The binder in this story is an antibody Fv, a paired heavy and light variable domain, and it covers a patch made of several parts of its target, a nuclear transport factor 2 family protein. The heavy chain sits over an exposed loop, the strand that follows it and a proline-containing edge nearby. The light chain lies along a helix whose exposed face is largely greasy, and reaches a short second helix beside it. So the patch mixes oily side chains, an aromatic ring, a positive charge and open backbone.

Structures and verdicts alike are computed: each edit is called helpful or harmful because of a modelled estimate of the interface, and nothing was measured.

Target sequence: MTKAEAYVDAWRLGYKGDFFLVDQIYHVDYKSFDYRTGIEANLEDDKVITSTLNAVMTIGHFQIIYESEEFLCIECFVKRNYTEISGSEPDYAVRITAVHYQDGKIIAQKTSTNPLDFDPSEYFEWNWEDYE

Starting design, heavy chain then light chain: VH: DVQLQESGPSLVKPSQTLSLTCSVTGDSITFGEWSWIRKFPGNRLEYMGFVDSSDRVKYNPSLKSRISITRDTSKNQYYLDLNSVTTEDTATYYCANSSLHYWGQGTLVTVSA VL: DIVLTQSPATLSVTPGNSVSLSCRASQSIYAFLHWYQQKSHESPRLLIKYATLRDSGIPSRFSGSGSGTDFTLSINSVETEDFGMYFCQQDLYNPWTFGGGTKLEIK

The predicted pose of the binder on its target:
Amino acid sequence: MTKAEAYVDAWRLGYKGDFFLVDQIYHVDYKSFDYRTGIEANLEDDKVITSTLNAVMTIGHFQIIYESEEFLCIECFVKRNYTEISGSEPDYAVRITAVHYQDGKIIAQKTSTNPLDFDPSEYFEWNWEDYE
Amino acid sequence: DVQLQESGPSLVKPSQTLSLTCSVTGDSITFGEWSWIRKFPGNRLEYMGFVDSSDRVKYNPSLKSRISITRDTSKNQYYLDLNSVTTEDTATYYCANSSLHYWGQGTLVTVSA
Amino acid sequence: DIVLTQSPATLSVTPGNSVSLSCRASQSIYAFLHWYQQKSHESPRLLIKYATLRDSGIPSRFSGSGSGTDFTLSINSVETEDFGMYFCQQDLYNPWTFGGGTKLEIK
């Protein structure tokens, strides 16, 4: 199982509220950073944030950009599930995450989020319903 | 050690444009979302809007016809312009990052003839 | 617009005692609720994000709870530096809105 496959498998369950696999792939000293918000977080913070977002967003397709022994670069697509007005999240976005490994565990992640003016599922030919 | 500092006039006449600058040190405004908030007399806070890393903006609908938030990454500054002010726009104005974790110290702007 | 109603408007407490501050949303905001402290002549200070997560450097005597429409900020064993204004804020619906505040003062 590649690092990318393990990451995707873990977060497919994690975005639905099941963190069993997530807990197995992260280093105890893990920290994340989000360039959109400026927030640094630990894994427990990330779980709370993810659980909060799961109510209003769908996490779509993952695409692996690059993988090596100590590094993974992955992108995923997100959409807001409701037409309600929100001041914190775009309707569609791509999130690019640089994932760093130490001793076979994720020690750091840095995320950049870019809003999209188009529906990525139509452009890249996949369906949001497959991820809902 | 991220610091934000508001600057601009403390007195503006009705019907004029209120213009403020937020100077940021210890971090680059090239990334993130950069906000303006104001506090009225009587302790009421109002979120005004932000500008992001692609120069996209999100404004409070109550201000949308009068507000402009822009940035200059070469100076590491972002700006508030509020047109056609009235005495009801008298407030302390704050700049802040998108998570509202780092705030400037605030600047009182009085709108008076 | 989402209305956040804070109660009580003023809360008098002797240092060493514990208090709870209420924030009630006009409709569900899930856990998109944040708490700030503002002392006289100071900028707001983020205390709690996403209803329950203490921000970095915030003392453990501060805790948050709730989801949906009813939220609580608890301060266990209030210290003299804790007196000031407390605001809740939501960032799910545009515009982002703040509560009217609770003033915590010495009894």

Numbers run sequentially along each chain. The prefixes H: and L: mark the binder's heavy and light chains; residues without a prefix belong to the target.

At the start, H:Glu33 formed a salt bridge with Arg36, H:Phe31 packed against Tyr35, and H:Arg56 reached Pro115 and Asp117. On the light chain, L:Tyr30, L:Phe32, L:Tyr50 and L:Leu53 covered the helix from Asp45 to Val56. Each candidate below was built on the working design, the best one so far.

### Candidate 1: L:Tyr93Leu

L:Tyr93 sits in the third light-chain loop, CDR-L3, where its ring lay against Glu84. This edit swapped it for the smaller, purely aliphatic leucine.

The edit was predicted to be very helpful, and it became part of the working design. L:Leu93 settled against Tyr82, Ile85 and Ser86 instead of Glu84. A likely reason is that an oily side chain gains more beside Tyr82 and Ile85 than a tyrosine did beside a charged glutamate.

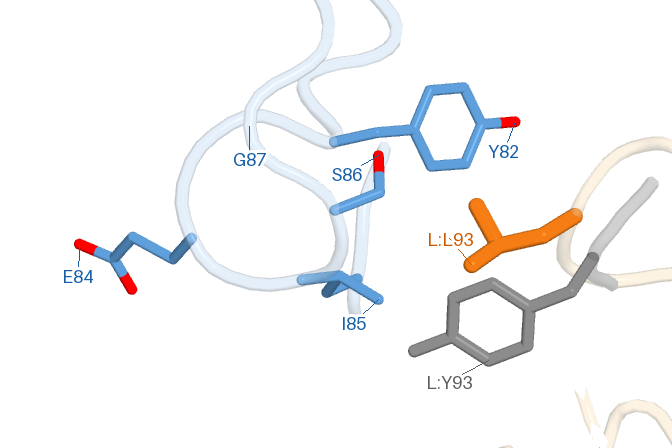
L:Tyr93Leu beside Tyr82, Glu84, Ile85, Ser86 and Gly87, with the old side chain in gray, the new one in orange and the target's residues in blue. These views use one predicted model apiece and draw its polar contacts as dashes; the description keeps to bonds found in a majority of the models.

### Candidate 2: L:Ala31Gly with L:Trp96Tyr

Two light-chain edits came together. L:Ala31, in CDR-L1, packed its small methyl group on Thr52. L:Trp96, in CDR-L3, had no lasting contact with the target.

Together they were predicted to be helpful, and both were carried forward. Yet L:Gly31 only grazed Thr52, and L:Tyr96 still made no steady contact. Nearby, L:Leu53 added Ile49 to its neighbors. The contacts don't explain the gain well, and the pair can't be separated.

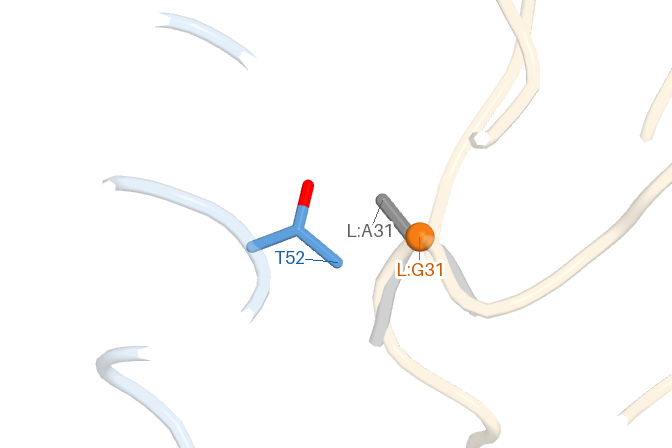
L:Ala31Gly, with Thr52 of the target drawn.

### Candidate 3: H:Ser54Gln with L:Leu93Tyr

H:Ser54, in CDR-H2, lightly brushed Asn114 and Pro115; the edit gave it a longer, polar side chain. The second edit restored tyrosine at L:93, where leucine had been packing on Tyr82, Ile85 and Ser86.

The prediction for this pair was harmful, so the working design stayed as it was. H:Gln54 did gain a hydrogen bond to Asn114, but L:Tyr93 kept only Ile85. The smaller contact at L:93 may account for the loss, in line with the first candidate, though the glutamine's share is unknown.

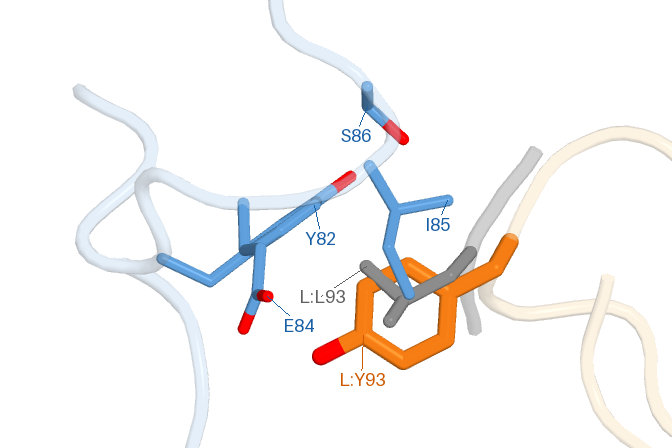
L:Leu93Tyr, with Tyr82, Glu84, Ile85 and Ser86 drawn.

### Candidate 4: H:Phe31Met

H:Phe31, in CDR-H1, packed on Tyr35. Methionine is also oily, but flexible and without a ring.

This edit was predicted to be harmless, with no real change either way, and it was not adopted. H:Met31 packed on Tyr35 just as phenylalanine had. Presumably either hydrophobic side chain can cover that ring.

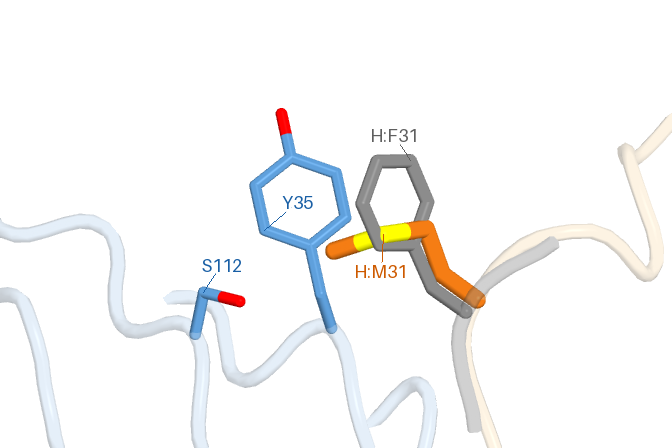
H:Phe31Met, with Tyr35 and Ser112 drawn.

### Candidate 5: H:Asn97Trp with L:Leu53Ile

H:Asn97, in CDR-H3, used its side chain to hydrogen-bond to the backbone of Thr37. The edit put a large aromatic there. At the same time L:Leu53, in CDR-L2, which packed on Asp45, Val48 and Ile49, became isoleucine, an oily residue of the same size.

The pair was predicted to be helpful, and both edits joined the working design. H:Trp97 spread over Phe33, Tyr35, Thr37 and Gly38, and its side chain also hydrogen-bonded to the backbone of Tyr35 and Arg36. L:Ile53 kept the same three neighbors. The tryptophan's much larger contact is the likelier source of the gain, but this candidate alone can't prove it.

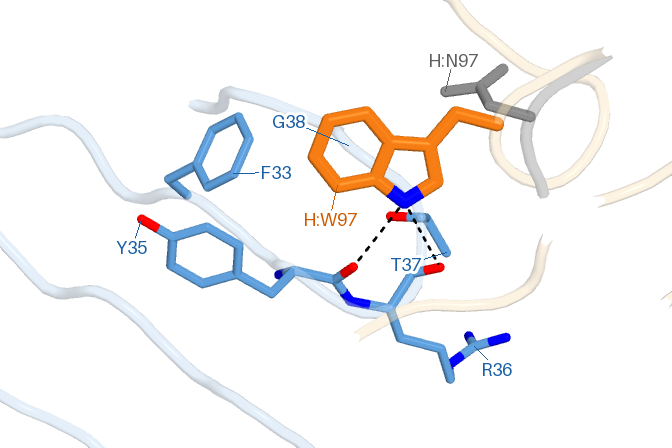
H:Asn97Trp, with Phe33, Tyr35, Arg36, Thr37 and Gly38 drawn.

### Candidate 6: L:Tyr50Asp

L:Tyr50, in CDR-L2, laid its ring on Ile49 and Thr52 of the helix. This edit replaced it with a short, negatively charged aspartate.

It was predicted to be very harmful, and the working design was kept. L:Asp50 only skimmed Val48, Ile49 and Thr52. The probable cause is the loss of a broad aromatic surface, with a charge left beside oily residues.

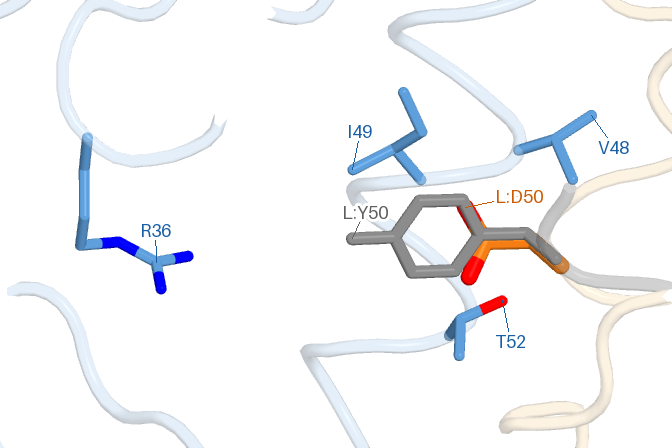
L:Tyr50Asp, with Arg36, Val48, Ile49 and Thr52 drawn.

### Candidate 7: H:Gly32Ile with L:Tyr30Trp

H:Gly32, in CDR-H1, just touched Tyr35 and Arg36; isoleucine added a bulky branched side chain. L:Tyr30, in CDR-L1, packed on Ala55 and Ile85, and became the larger tryptophan.

Prediction put this pair down as very harmful, and neither edit was kept. Both new residues held the same neighbors as the old ones, but H:Trp97 lost its packing on Phe33 and Tyr35. Added bulk may have disturbed that tryptophan, although the pair doesn't show which edit was to blame.

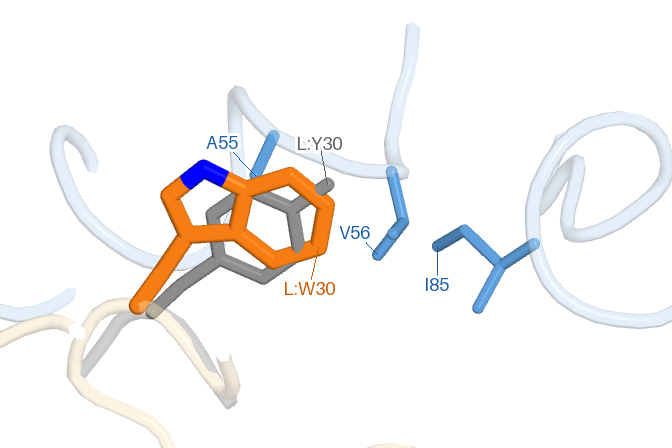
L:Tyr30Trp, with Ala55, Val56 and Ile85 drawn.

### Candidate 8: H:Trp97Asn with L:Gly31Ala

Both edits brought back starting residues. H:Trp97 was covering Phe33, Tyr35, Thr37 and Gly38 and hydrogen-bonding to the backbone of Tyr35 and Arg36. L:Gly31 was only grazing Thr52.

The reversal was predicted to be very harmful, leaving the working design unchanged. H:Asn97 merely brushed Thr37, while L:Ala31 regained its packing on Thr52. Losing the wide aromatic contact probably outweighed that small gain, though two edits were again in play.

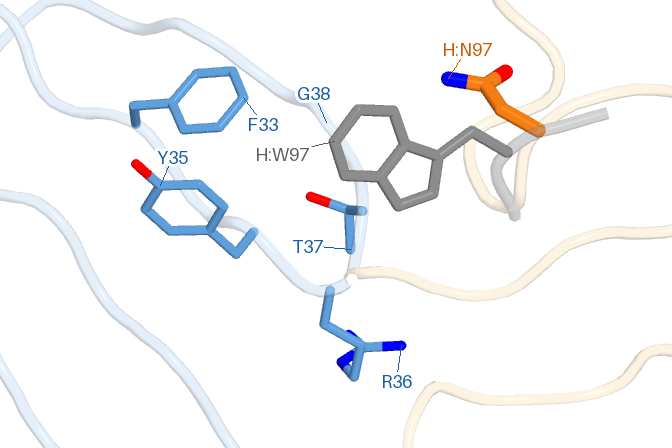
H:Trp97Asn in the candidate that also carried L:Gly31Ala, with Phe33, Tyr35, Arg36, Thr37 and Gly38 drawn.

### Candidate 9: L:Tyr50Gln

Position L:50 came up again, this time with glutamine, which is polar but uncharged. The tyrosine it replaced packed on Ile49 and Thr52.

The edit was predicted to be harmful, though less severely than aspartate had been, and it was dropped. L:Gln50 stayed against Thr52 but let go of Ile49. A polar, non-aromatic side chain is likely a poorer partner for that isoleucine.

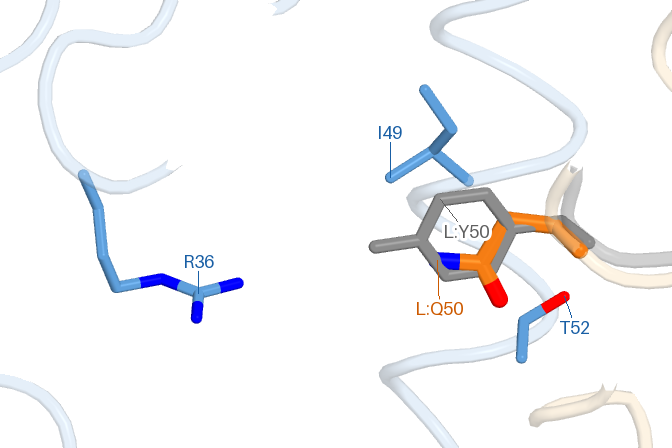
L:Tyr50Gln, with Arg36, Ile49 and Thr52 drawn.

### Candidate 10: H:Ser53Gln

H:Ser53, in CDR-H2, hydrogen-bonded to Asn114. Glutamine offered a longer polar reach from the same place.

As predicted, the swap was harmless, neither gaining nor losing noticeably, and the working design stood. H:Gln53 kept the bond to Asn114 and added one from its side chain to the backbone of Thr113. Elsewhere, H:Ser54 lost its packing on Pro115, and L:Lys49 lost a hydrogen bond to the backbone of Glu40. Gains and losses may simply have cancelled.

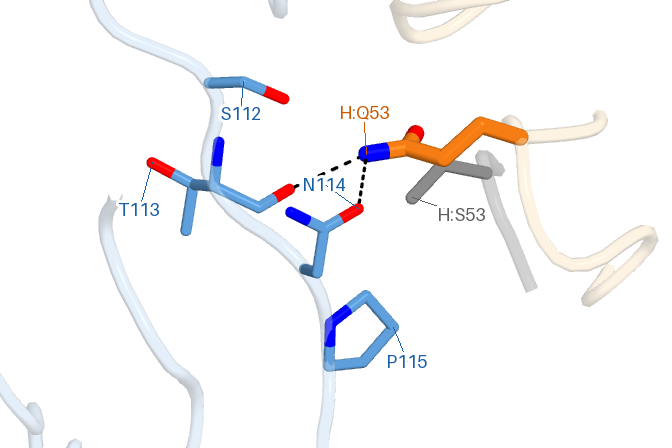
H:Ser53Gln, with Ser112, Thr113, Asn114 and Pro115 drawn.

### Candidate 11: L:Tyr30Leu with L:Tyr50Asp

Two light-chain tyrosines were changed at once. L:Tyr30 packed on Ala55 and Ile85, and L:Tyr50 on Ile49 and Thr52.

The double edit was predicted to be very harmful and was not carried forward. The model placed neither new side chain reliably, so there are no new contacts to interpret. L:Tyr50Asp had already been predicted very harmful alone, which may be enough to explain this result; what leucine did at L:30 stays open.

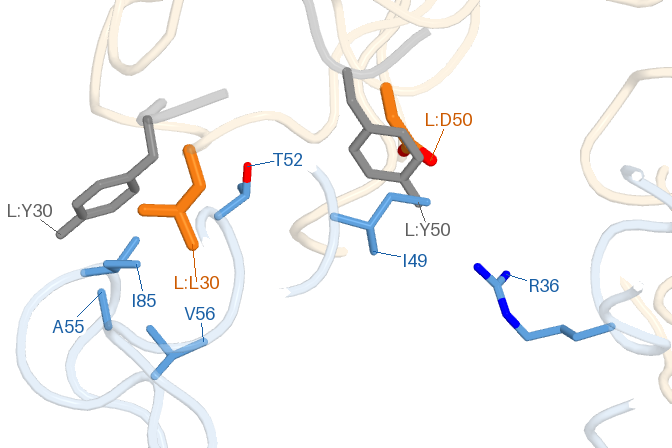
L:Tyr30Leu and L:Tyr50Asp, with Arg36, Ile49, Thr52, Ala55, Val56 and Ile85 drawn.

### Candidate 12: H:Trp97Asn with L:Gly31Ser

Asparagine returned to H:97, giving up the tryptophan's contacts with Phe33, Tyr35, Thr37 and Gly38. This time its partner was serine at L:31, where glycine had barely met Thr52.

Again the prediction was very harmful, and the working design held. H:Asn97 made a side-chain hydrogen bond to the backbone of Thr37, L:Ser31 packed on Thr52, and H:Arg56 regained its salt bridge with Asp117. These polar contacts apparently could not replace the aromatic surface, although L:31 had changed too.

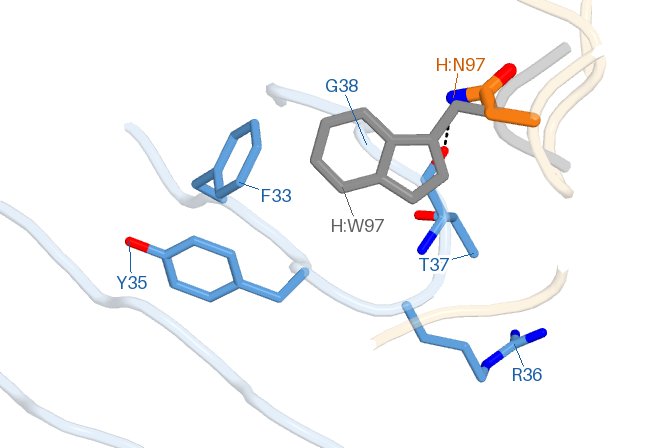
H:Trp97Asn in the candidate that also carried L:Gly31Ser, with Phe33, Tyr35, Arg36, Thr37 and Gly38 drawn.

### Candidate 13: H:Ser54Gly

H:Ser54 was now packing on Pro115. Glycine removed its side chain altogether.

The edit was predicted to be harmless, with the estimate hardly moving, and it was not adopted. H:Gly54 had no steady contact, while H:Phe31 picked up Asn114. The serine's small contact with Pro115 probably contributed little.

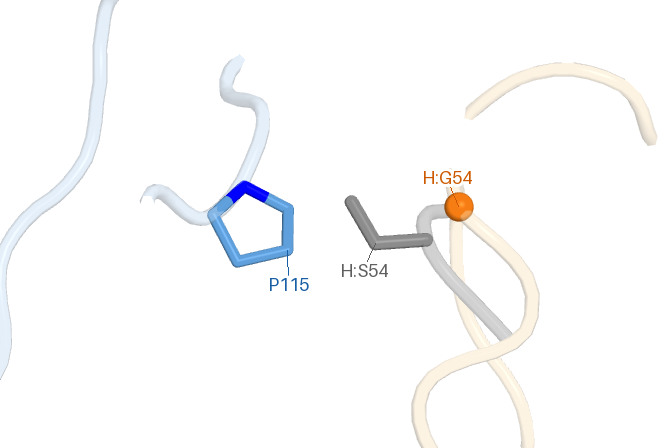
H:Ser54Gly, with Pro115 drawn.

### Candidate 14: H:Ser98Ala

H:Ser98, in CDR-H3, packed on Thr37. Alanine is nearly the same size but lacks the hydroxyl group.

This small edit was predicted to be harmful, and serine stayed. H:Ala98 still packed on Thr37, so its own contact doesn't explain the drop. Next door, H:Ser99 gained hydrogen bonds to Thr37, while H:Leu100 lost its packing on Thr37 and Ile39. That lost oily contact may be part of the answer.

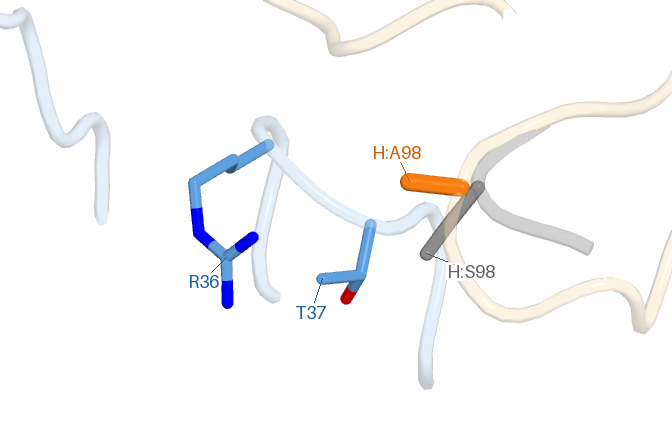
H:Ser98Ala, with Arg36 and Thr37 drawn.

### Candidate 15: H:Leu100Pro with L:Tyr50Leu

H:Leu100, in CDR-H3, packed on Thr37 and Ile39, and became the rigid proline. L:Tyr50, on Ile49 and Thr52, became leucine, oily but not aromatic.

The pair was predicted to be very harmful, and the working design was left alone. H:Pro100 made no steady contact, whereas L:Leu50 kept both of its neighbors. The missing contact at H:100 is a plausible cause, but the loss of the ring at L:50 can't be excluded.

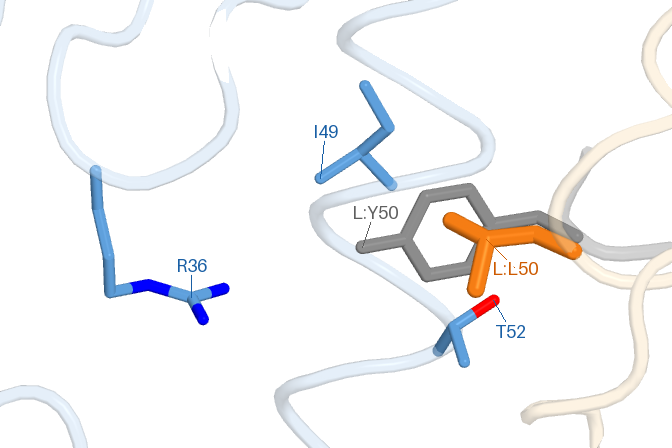
L:Tyr50Leu, with Arg36, Ile49 and Thr52 drawn.

### The best design and what this target wants

The best design overall was the one set by candidate 5. It carries H:Asn97Trp, L:Ala31Gly, L:Leu53Ile, L:Tyr93Leu and L:Trp96Tyr, and was predicted to be far better than the start.

Final design, heavy chain then light chain: VH: DVQLQESGPSLVKPSQTLSLTCSVTGDSITFGEWSWIRKFPGNRLEYMGFVDSSDRVKYNPSLKSRISITRDTSKNQYYLDLNSVTTEDTATYYCAWSSLHYWGQGTLVTVSA VL: DIVLTQSPATLSVTPGNSVSLSCRASQSIYGFLHWYQQKSHESPRLLIKYATIRDSGIPSRFSGSGSGTDFTLSINSVETEDFGMYFCQQDLLNPYTFGGGTKLEIK

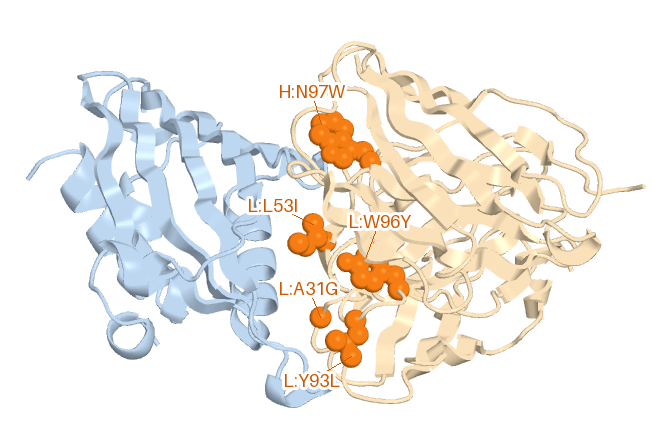
The whole final complex, with the target in pale blue, the binder in pale orange and the side chains that differ from the start as orange spheres.

The predictions favor an oily, well-filled light-chain side. At L:93, leucine suits Tyr82 and Ile85 better than tyrosine, the clearest single-edit gain. At L:50, keep the aromatic tyrosine over Ile49 and Thr52: glutamine was harmful and aspartate worse, while leucine was tried only alongside another edit. An aliphatic residue at L:53 fits Val48 and Ile49, but isoleucine's advantage over leucine was never isolated.

On the heavy chain, they favor a large aromatic at H:97, over Phe33, Tyr35, Thr37 and Gly38. Both returns to asparagine were very harmful, though each came with a change at L:31. H:98 prefers serine to alanine, for reasons the contacts leave unclear. Leucine at H:100 looks worth keeping for its packing on Thr37 and Ile39, with proline a doubtful choice.

Other places are more forgiving. H:31 accepts phenylalanine or methionine against Tyr35, H:53 accepts serine or glutamine near Asn114, and H:54 accepts serine or glycine beside Pro115. H:Glu33, opposite the positive Arg36, was never edited; its charge pairing is a sensible feature to preserve.

What to avoid, above all, is a charge at L:50. Extra bulk at H:32 or L:30 calls for caution, since it was tested only as a pair. New hydrogen bonds are no guarantee either: several candidates gained them and were still predicted to be worse.